The target is a LysR substrate-binding domain protein from Mycolicibacterium, possibly one domain of a longer chain. The site is a patch of helix and loop, and the binder is a 114-residue nanobody, numbered sequentially rather than by an antibody scheme.

The target's sequence is: MMRYVPVASPGFVARHLPDGFTARAAAAAPSLAWNRADGLQDMLVRKAFRRNISRPVHYVPTADGFGAAVHAGLGWGMFPADLAADTLADGSFVRISDIHLDVPLYWQCWKLDSPLLDRLTEAVLAARGRTTE

The starting nanobody is: QVQLQESGGGLVQAGGSLRLSCAASGSVSSNNLMGWYRQAPGKQREFVAISLGAYIDYAGSVKGRFTISRDNAKNTVYLQMNSLEPEDTAVYYCNVMVNAKFYWGQGTQVTVSA

The two are predicted to dock like this:
């Protein structure tokens, strides 16, 4: 299982989420997704608000591009909690909701040809001693 | 459980300066996002400035004229407003984000006369 948490840059939060991550904000605030098969953002919104909410989406299918898009304030996105720990501690990312998703590693095979997935898998295995993806 | 109190507002002539203060109570540190927003009559509240650790950002309309700063020992954030224009007239609000939730002050009026 890999835990994902919703994050954004401080500037994005100030401009798009000044009253918090509400259903109204979720409908207007752009989210970041890896590709059209990445449903993590939809799942978080459904868990938070118990319905689907249509919203602007940017697709960024690379590890470096996805992180850069979050830092640049283009949208909020789902990051593995272990990989976000340092950026949350130093304030580069801000957690926008207390809600999280726990996702089996093999359910993420749709990202299989991604440097982000390779970096995430390597970092998780090194930090946690995990042998499964 | 977080309380914020703005002060420092008032009436000033165009071209003048004001310094706003916002004192926070409760568990607030440099790791909590704090910011300034403003709302003019009949307009939506708008972003002015934010501070989170070393991160600082401004709205384009105030960049170069306004400076946000922080005194972490006093849990206080400041907004130094220089070269004020009548368009800066608004109620200025301070906020802080704690555990993914925003807390707001009651606001302080800034009025800039021509």

On the target, P10, G11, V13, A14, R15, A89 and D90 lie in helices, while L17 to G20, G91, S92 and V94 to D98 lie in loops. The nanobody meets the site with all three CDR loops and with framework residues, including Y37, which hydrogen-bonds to the target's A14 backbone, and R45, which forms a salt bridge with the target's D19.

Every structure and every effect on binding described here comes from computation, not experiment. Each round alters the nanobody and compares it with the reference, the best design so far.

With M to K at position 97, in CDR3, is the nanobody predicted to bind more tightly than the starting design? Yes, more tightly. Methionine packs against the target's V94 and I96, whereas lysine hydrogen-bonds to the backbone of the target's R95, and the binder's W104 gains a hydrogen bond to the target's D19. A long side chain ending in a donor seems to suit this loop. The variant becomes the reference.

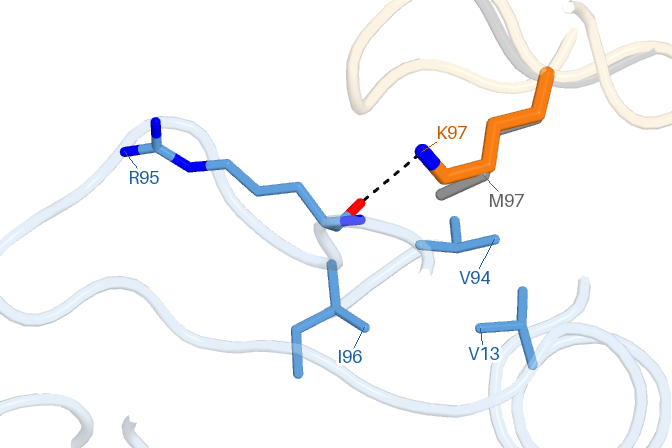
M to K at position 97 is shown with the old side chain in gray, the new in orange and the target's V13, V94, R95 and I96 in blue. Only one of the repeated predictions is pictured each time, with dashes for its possible hydrogen bonds; the text follows the consensus of the predictions, so the two can differ.

Would N to Q at position 95, in CDR3, likely compromise the binder's hold? Yes, the predicted hold is far weaker. Asparagine only grazes the target's P18, and the longer glutamine hydrogen-bonds to that residue's backbone. However, the binder's W104 loses both its packing on P18 and its bond to the target's D19, which may outweigh the gain. N95 stays.

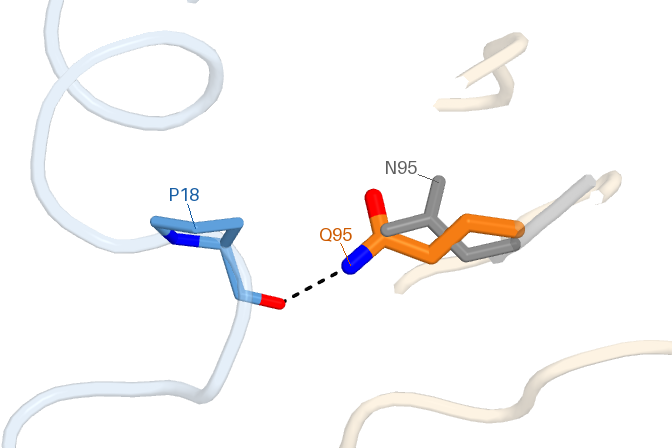
N to Q at position 95 is shown beside the target's P18.

Does K to D at position 97 damage the modelled interface? Yes, binding likely suffers badly, and no reliable bound arrangement emerges. Aspartate is short and negative, so it presumably cannot replace lysine as a donor to the target's R95 backbone. K97 stays.

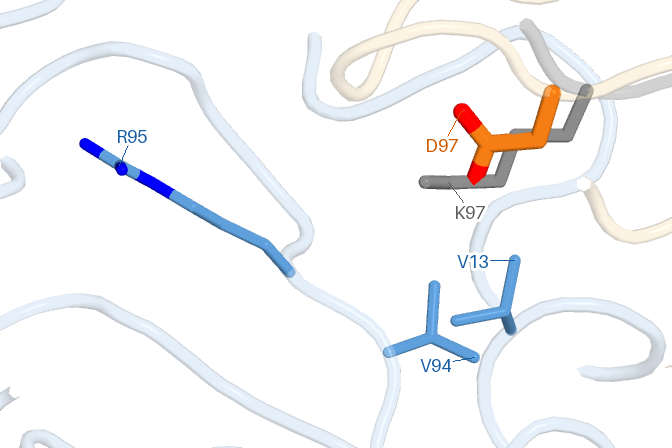
K to D at position 97 is shown with the target's V13, V94 and R95.

Is a variant combining L to I at position 52 and Y to I at position 55, both in CDR2, with K to L at position 97 predicted to bind more tightly than the reference? No, less tightly. I52 keeps leucine's contacts with the target's P10 and G91. I55 packs against P10 and S92 but lacks tyrosine's hydrogen bond to the G11 backbone, and L97 only brushes V94 and R95. The binder's N31 gains a bond to the target's A89 backbone, while W104 loses its bond to D19. This round cannot separate the three changes, and none is kept.

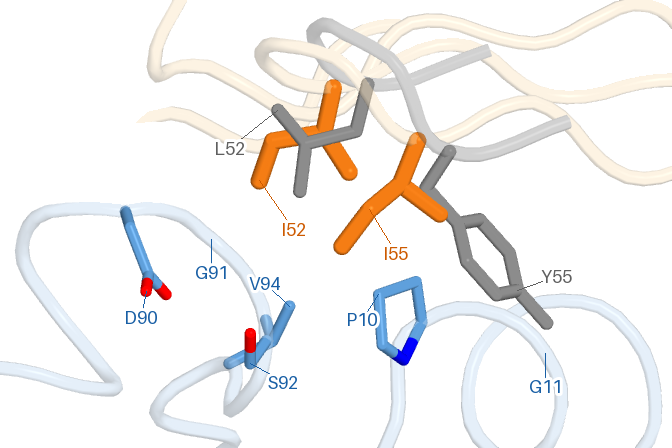
Y to I at position 55 and L to I at position 52 are shown near the target's P10, G11, G91 and S92.

Would L to Y at position 33, in CDR1, likely loosen the binder's grip? Yes, the computed grip is much weaker. Leucine rests against the target's V13, and tyrosine touches both V13 and A14. These contacts do not explain the loss, though the larger, more polar side chain may fit poorly against this nonpolar patch. L33 stays.

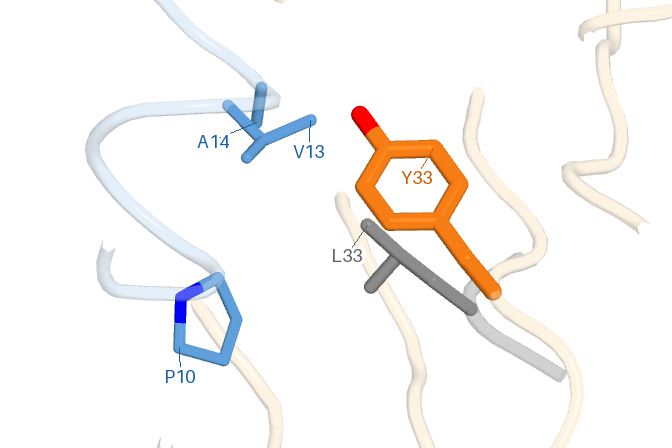
L to Y at position 33 is shown with the target's P10, V13 and A14.

Can you tell whether G to K at position 53, in CDR2, harms the interface? It likely benefits binding. Glycine makes no lasting contact, while lysine hydrogen-bonds to the backbone of the target's A89 and packs against D90, whose negative charge may also suit it. Although the binder's L52 loses contact with the target's P10, this variant becomes the reference.

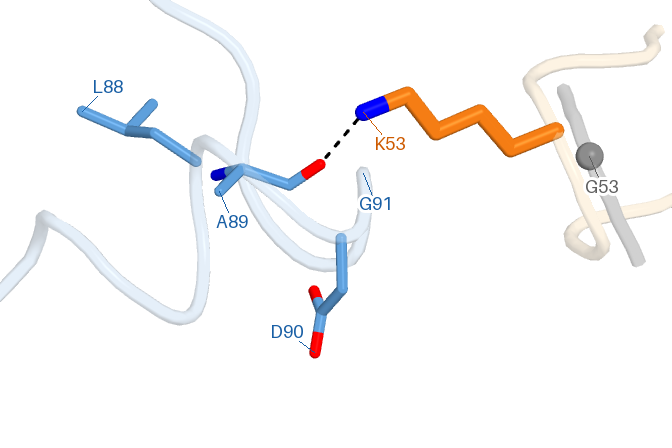
G to K at position 53 is shown with the target's L88, A89, D90 and G91.

With Y to F at position 55, is binding predicted to be tighter than in the reference? No, about as tight. Tyrosine packs against the target's P10, whereas phenylalanine lies against G91 and S92, and the binder's L52 regains P10. The hydroxyl appears dispensable here, but with no clear gain, Y55 stays.

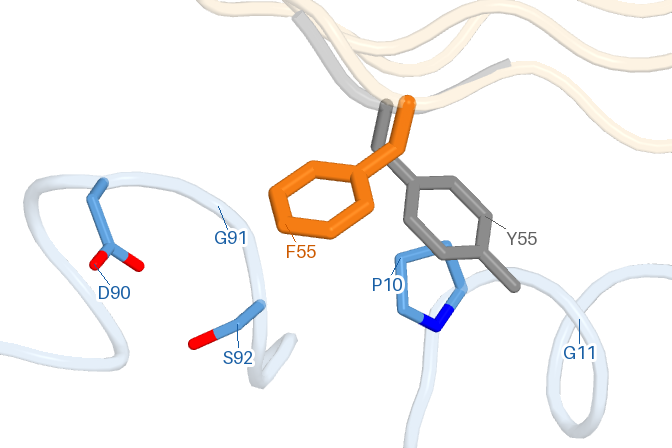
Y to F at position 55 is shown near the target's P10, G91 and S92.

Would K to E at position 53, Y to P at position 55 and F to W at position 102, in CDR3, together compromise the hold? Yes, the prediction is far worse, with no dependable model of the complex. Glutamate could repel the target's D90, proline removes the aromatic ring beside P10, and tryptophan may crowd the space where phenylalanine meets V13 and L17 to G20. Any of these could be responsible, and all are dropped.

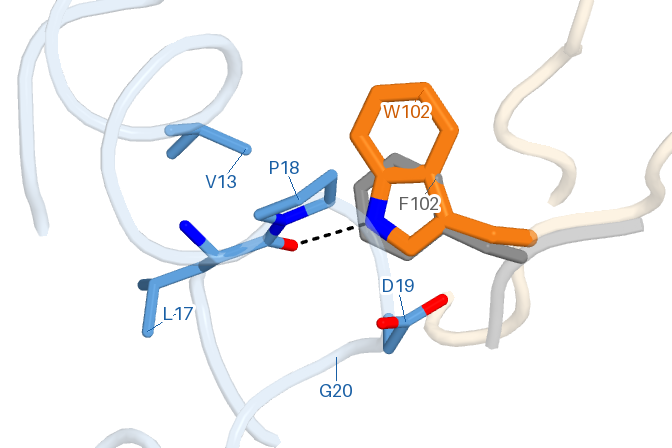
F to W at position 102 is shown with the target's V13 and L17 to G20.

Does I to H at position 50, in CDR2, hurt the modelled interface? Yes, binding likely suffers greatly, and the nanobody cannot be placed with confidence. Isoleucine packs against the target's P10 and A14, small nonpolar residues that probably make poor partners for a polar ring. I50 stays.

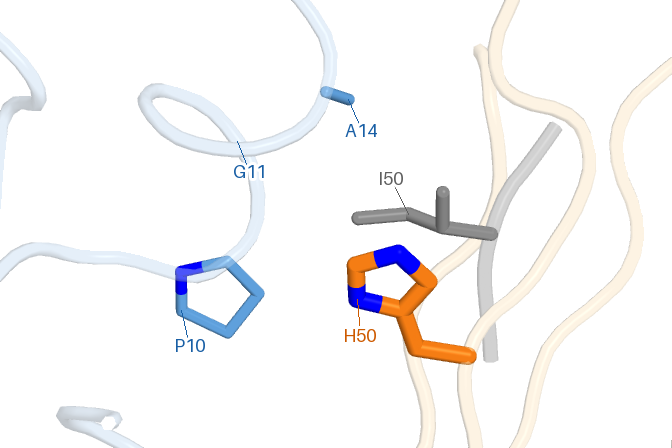
I to H at position 50 is shown with the target's P10, G11 and A14.

Is the variant with L to E at position 33 expected to bind more tightly than the reference? No, far less tightly, and its placement is uncertain. The change puts a charge where leucine meets the target's V13. Together with the tyrosine result, this suggests that the position needs a nonpolar side chain of moderate size. L33 stays.

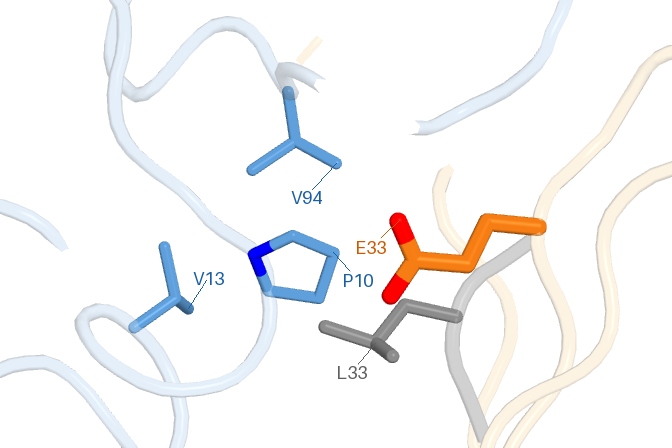
L to E at position 33 is shown with the target's P10, V13 and V94.

Would K to L at position 97, on its own, likely weaken the hold? Yes, the predicted hold weakens. Leucine packs against the target's V94 but cannot hydrogen-bond to the R95 backbone, and the binder's F102 and W104 both lose contacts with the target's D19. Lysine's advantage over methionine, aspartate and leucine points to its long reach and charged tip. K97 stays.

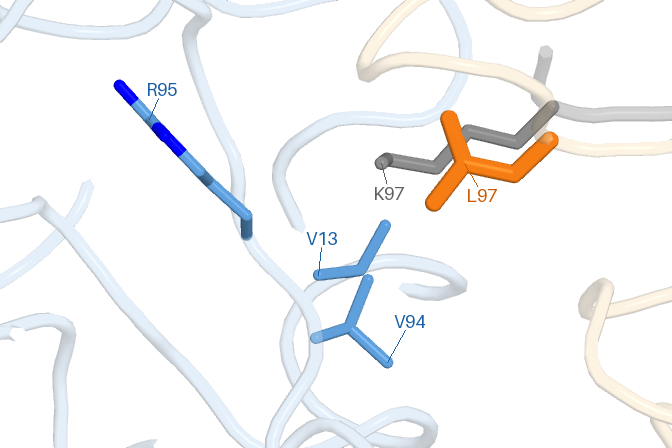
K to L at position 97 is shown with the target's V13, V94 and R95.

Can you tell whether D to N at position 57, in CDR2, damages the interface? Yes, binding likely suffers severely. Aspartate forms a salt bridge with the target's R15, while the similarly sized but neutral asparagine keeps no stable contact. The binder's Y58 also loses its backbone hydrogen bond to R15, so the charge appears to secure both interactions. D57 stays.

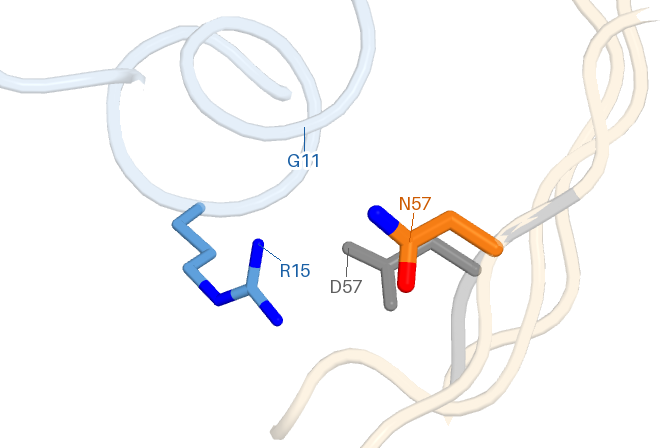
D to N at position 57 is shown with the target's G11 and R15.

With D to P at position 57, is tighter binding predicted? No, it is predicted to be far weaker, and no credible complex is found. Like asparagine, proline has no charge to pair with the target's R15, and its rigid ring may also distort the binder's backbone. The reference is unchanged.

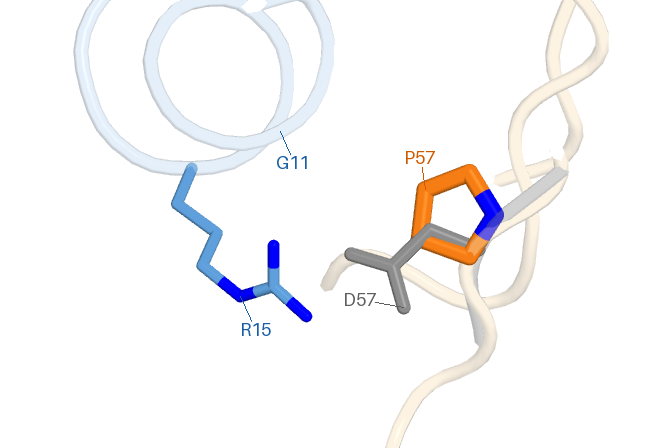
D to P at position 57 is overlaid on the reference's pose, beside the target's G11 and R15.

Would L to R at position 52 likely compromise the binder's grip? Yes, the modelled grip loosens. Arginine keeps leucine's contact with the target's G91, adds one with V94 and hydrogen-bonds to the backbones of G91 and F93. However, the binder's neighboring K53 loses its packing against the target's D90. That loss, or the cost of burying a charge, may outweigh the new bonds. L52 stays.

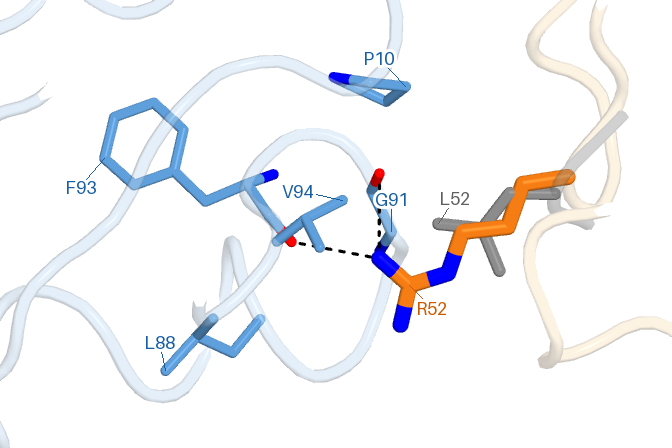
L to R at position 52 is shown near the target's G91, F93 and V94.

Do N to M at position 95, A to K at position 100 and F to I at position 102, all in CDR3, damage the modelled interface? Yes, binding likely suffers heavily, and no trustworthy pose results. The changes lengthen the side chain beside the target's P18, add a charge by S97 and remove the ring lying against L17 to G20. Their separate effects are unknown, and none is kept.

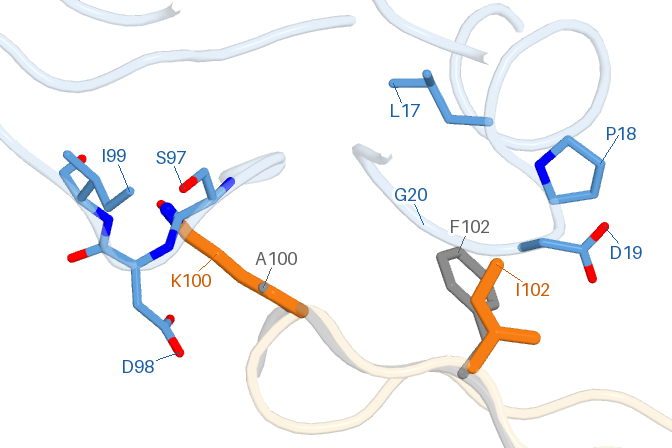
F to I at position 102 and A to K at position 100 are overlaid on the reference's pose, near the target's L17 to G20 and S97 to I99.

Is a variant with A to K at position 54, in CDR2, A to V at position 100 and F to H at position 102 predicted to bind more tightly than the reference? Yes, more tightly. Position 54 makes no lasting contact before or after. Alanine at 100 touches only the target's S97, while valine also reaches I96 and D98. Histidine gives up phenylalanine's contact with V13 but still packs against P18 to G20 and adds hydrogen bonds to the L17 and P18 backbones. The binder's L33 gains contact with the target's P10, and Y55 shifts from P10 to G91 and S92. No single change can be credited, and all three enter the reference.

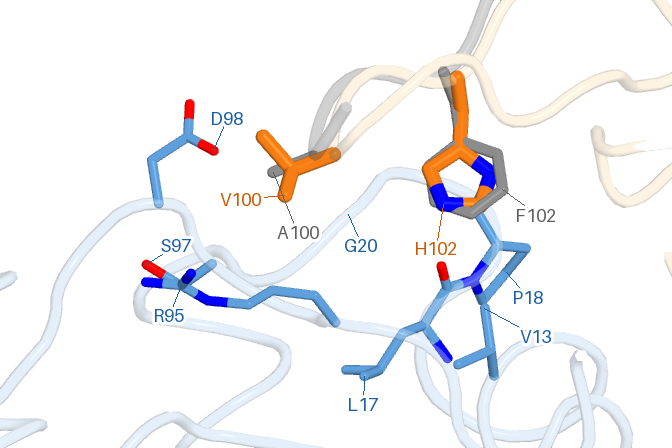
F to H at position 102 and A to V at position 100 are shown near the target's L17, P18, G20, S97 and D98.

Would I to Q at position 50 likely weaken the hold? Yes, the computed hold weakens. Glutamine still packs against the target's P10 and hydrogen-bonds to its backbone, but loses A14. The binder's L33 and K97 also lose contact with the target's V13, and Y58 loses its bond to R15. As with histidine, a polar side chain seems ill suited to this spot. I50 stays.

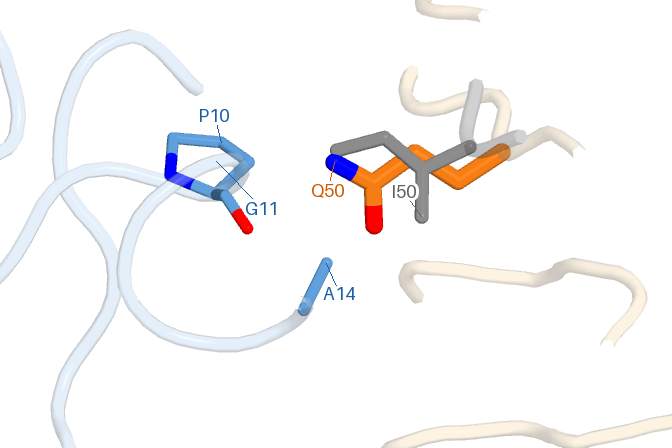
I to Q at position 50 is shown with the target's P10, G11 and A14.

The best design overall carries K53, K54, K97, V100 and H102. It has a confidently modelled interface and is predicted to bind far better than the starting nanobody.

Its sequence is: QVQLQESGGGLVQAGGSLRLSCAASGSVSSNNLMGWYRQAPGKQREFVAISLKKYIDYAGSVKGRFTISRDNAKNTVYLQMNSLEPEDTAVYYCNVKVNVKHYWGQGTQVTVSA

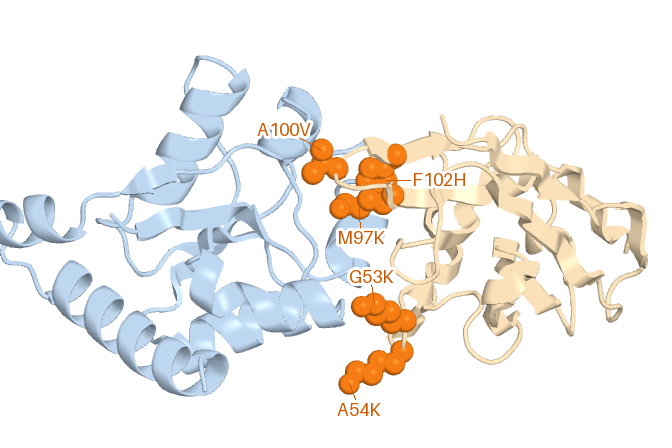
The whole final complex is shown with the target in pale blue, the binder in pale orange and the side chains that differ from the start as orange spheres.

For this target, the predictions favor moderately sized nonpolar side chains at binder positions 33, 50 and 52, covering the target's P10, V13, A14 and G91, and a negative charge at 57 to pair with R15. They favor lysines at 53 and 97, which reach the target's backbone at A89 and R95, and accept either tyrosine or phenylalanine at 55. Valine at 100 and histidine at 102 fit the target's loops, though their support comes only from a combined change. The binder's framework residues Y37, R45, F47 and W104, never varied, supply further contacts around the target's A14, R15, P18 and D19.

The predictions disfavor polar or bulky replacements at binder positions 33 and 50, arginine at 52, loss of the charge at 57, glutamine at 95, and acidic or purely nonpolar side chains at 97. A new hydrogen bond is not enough in itself, since at 50, 52 and 95 it comes with lost contacts nearby and weaker predicted binding.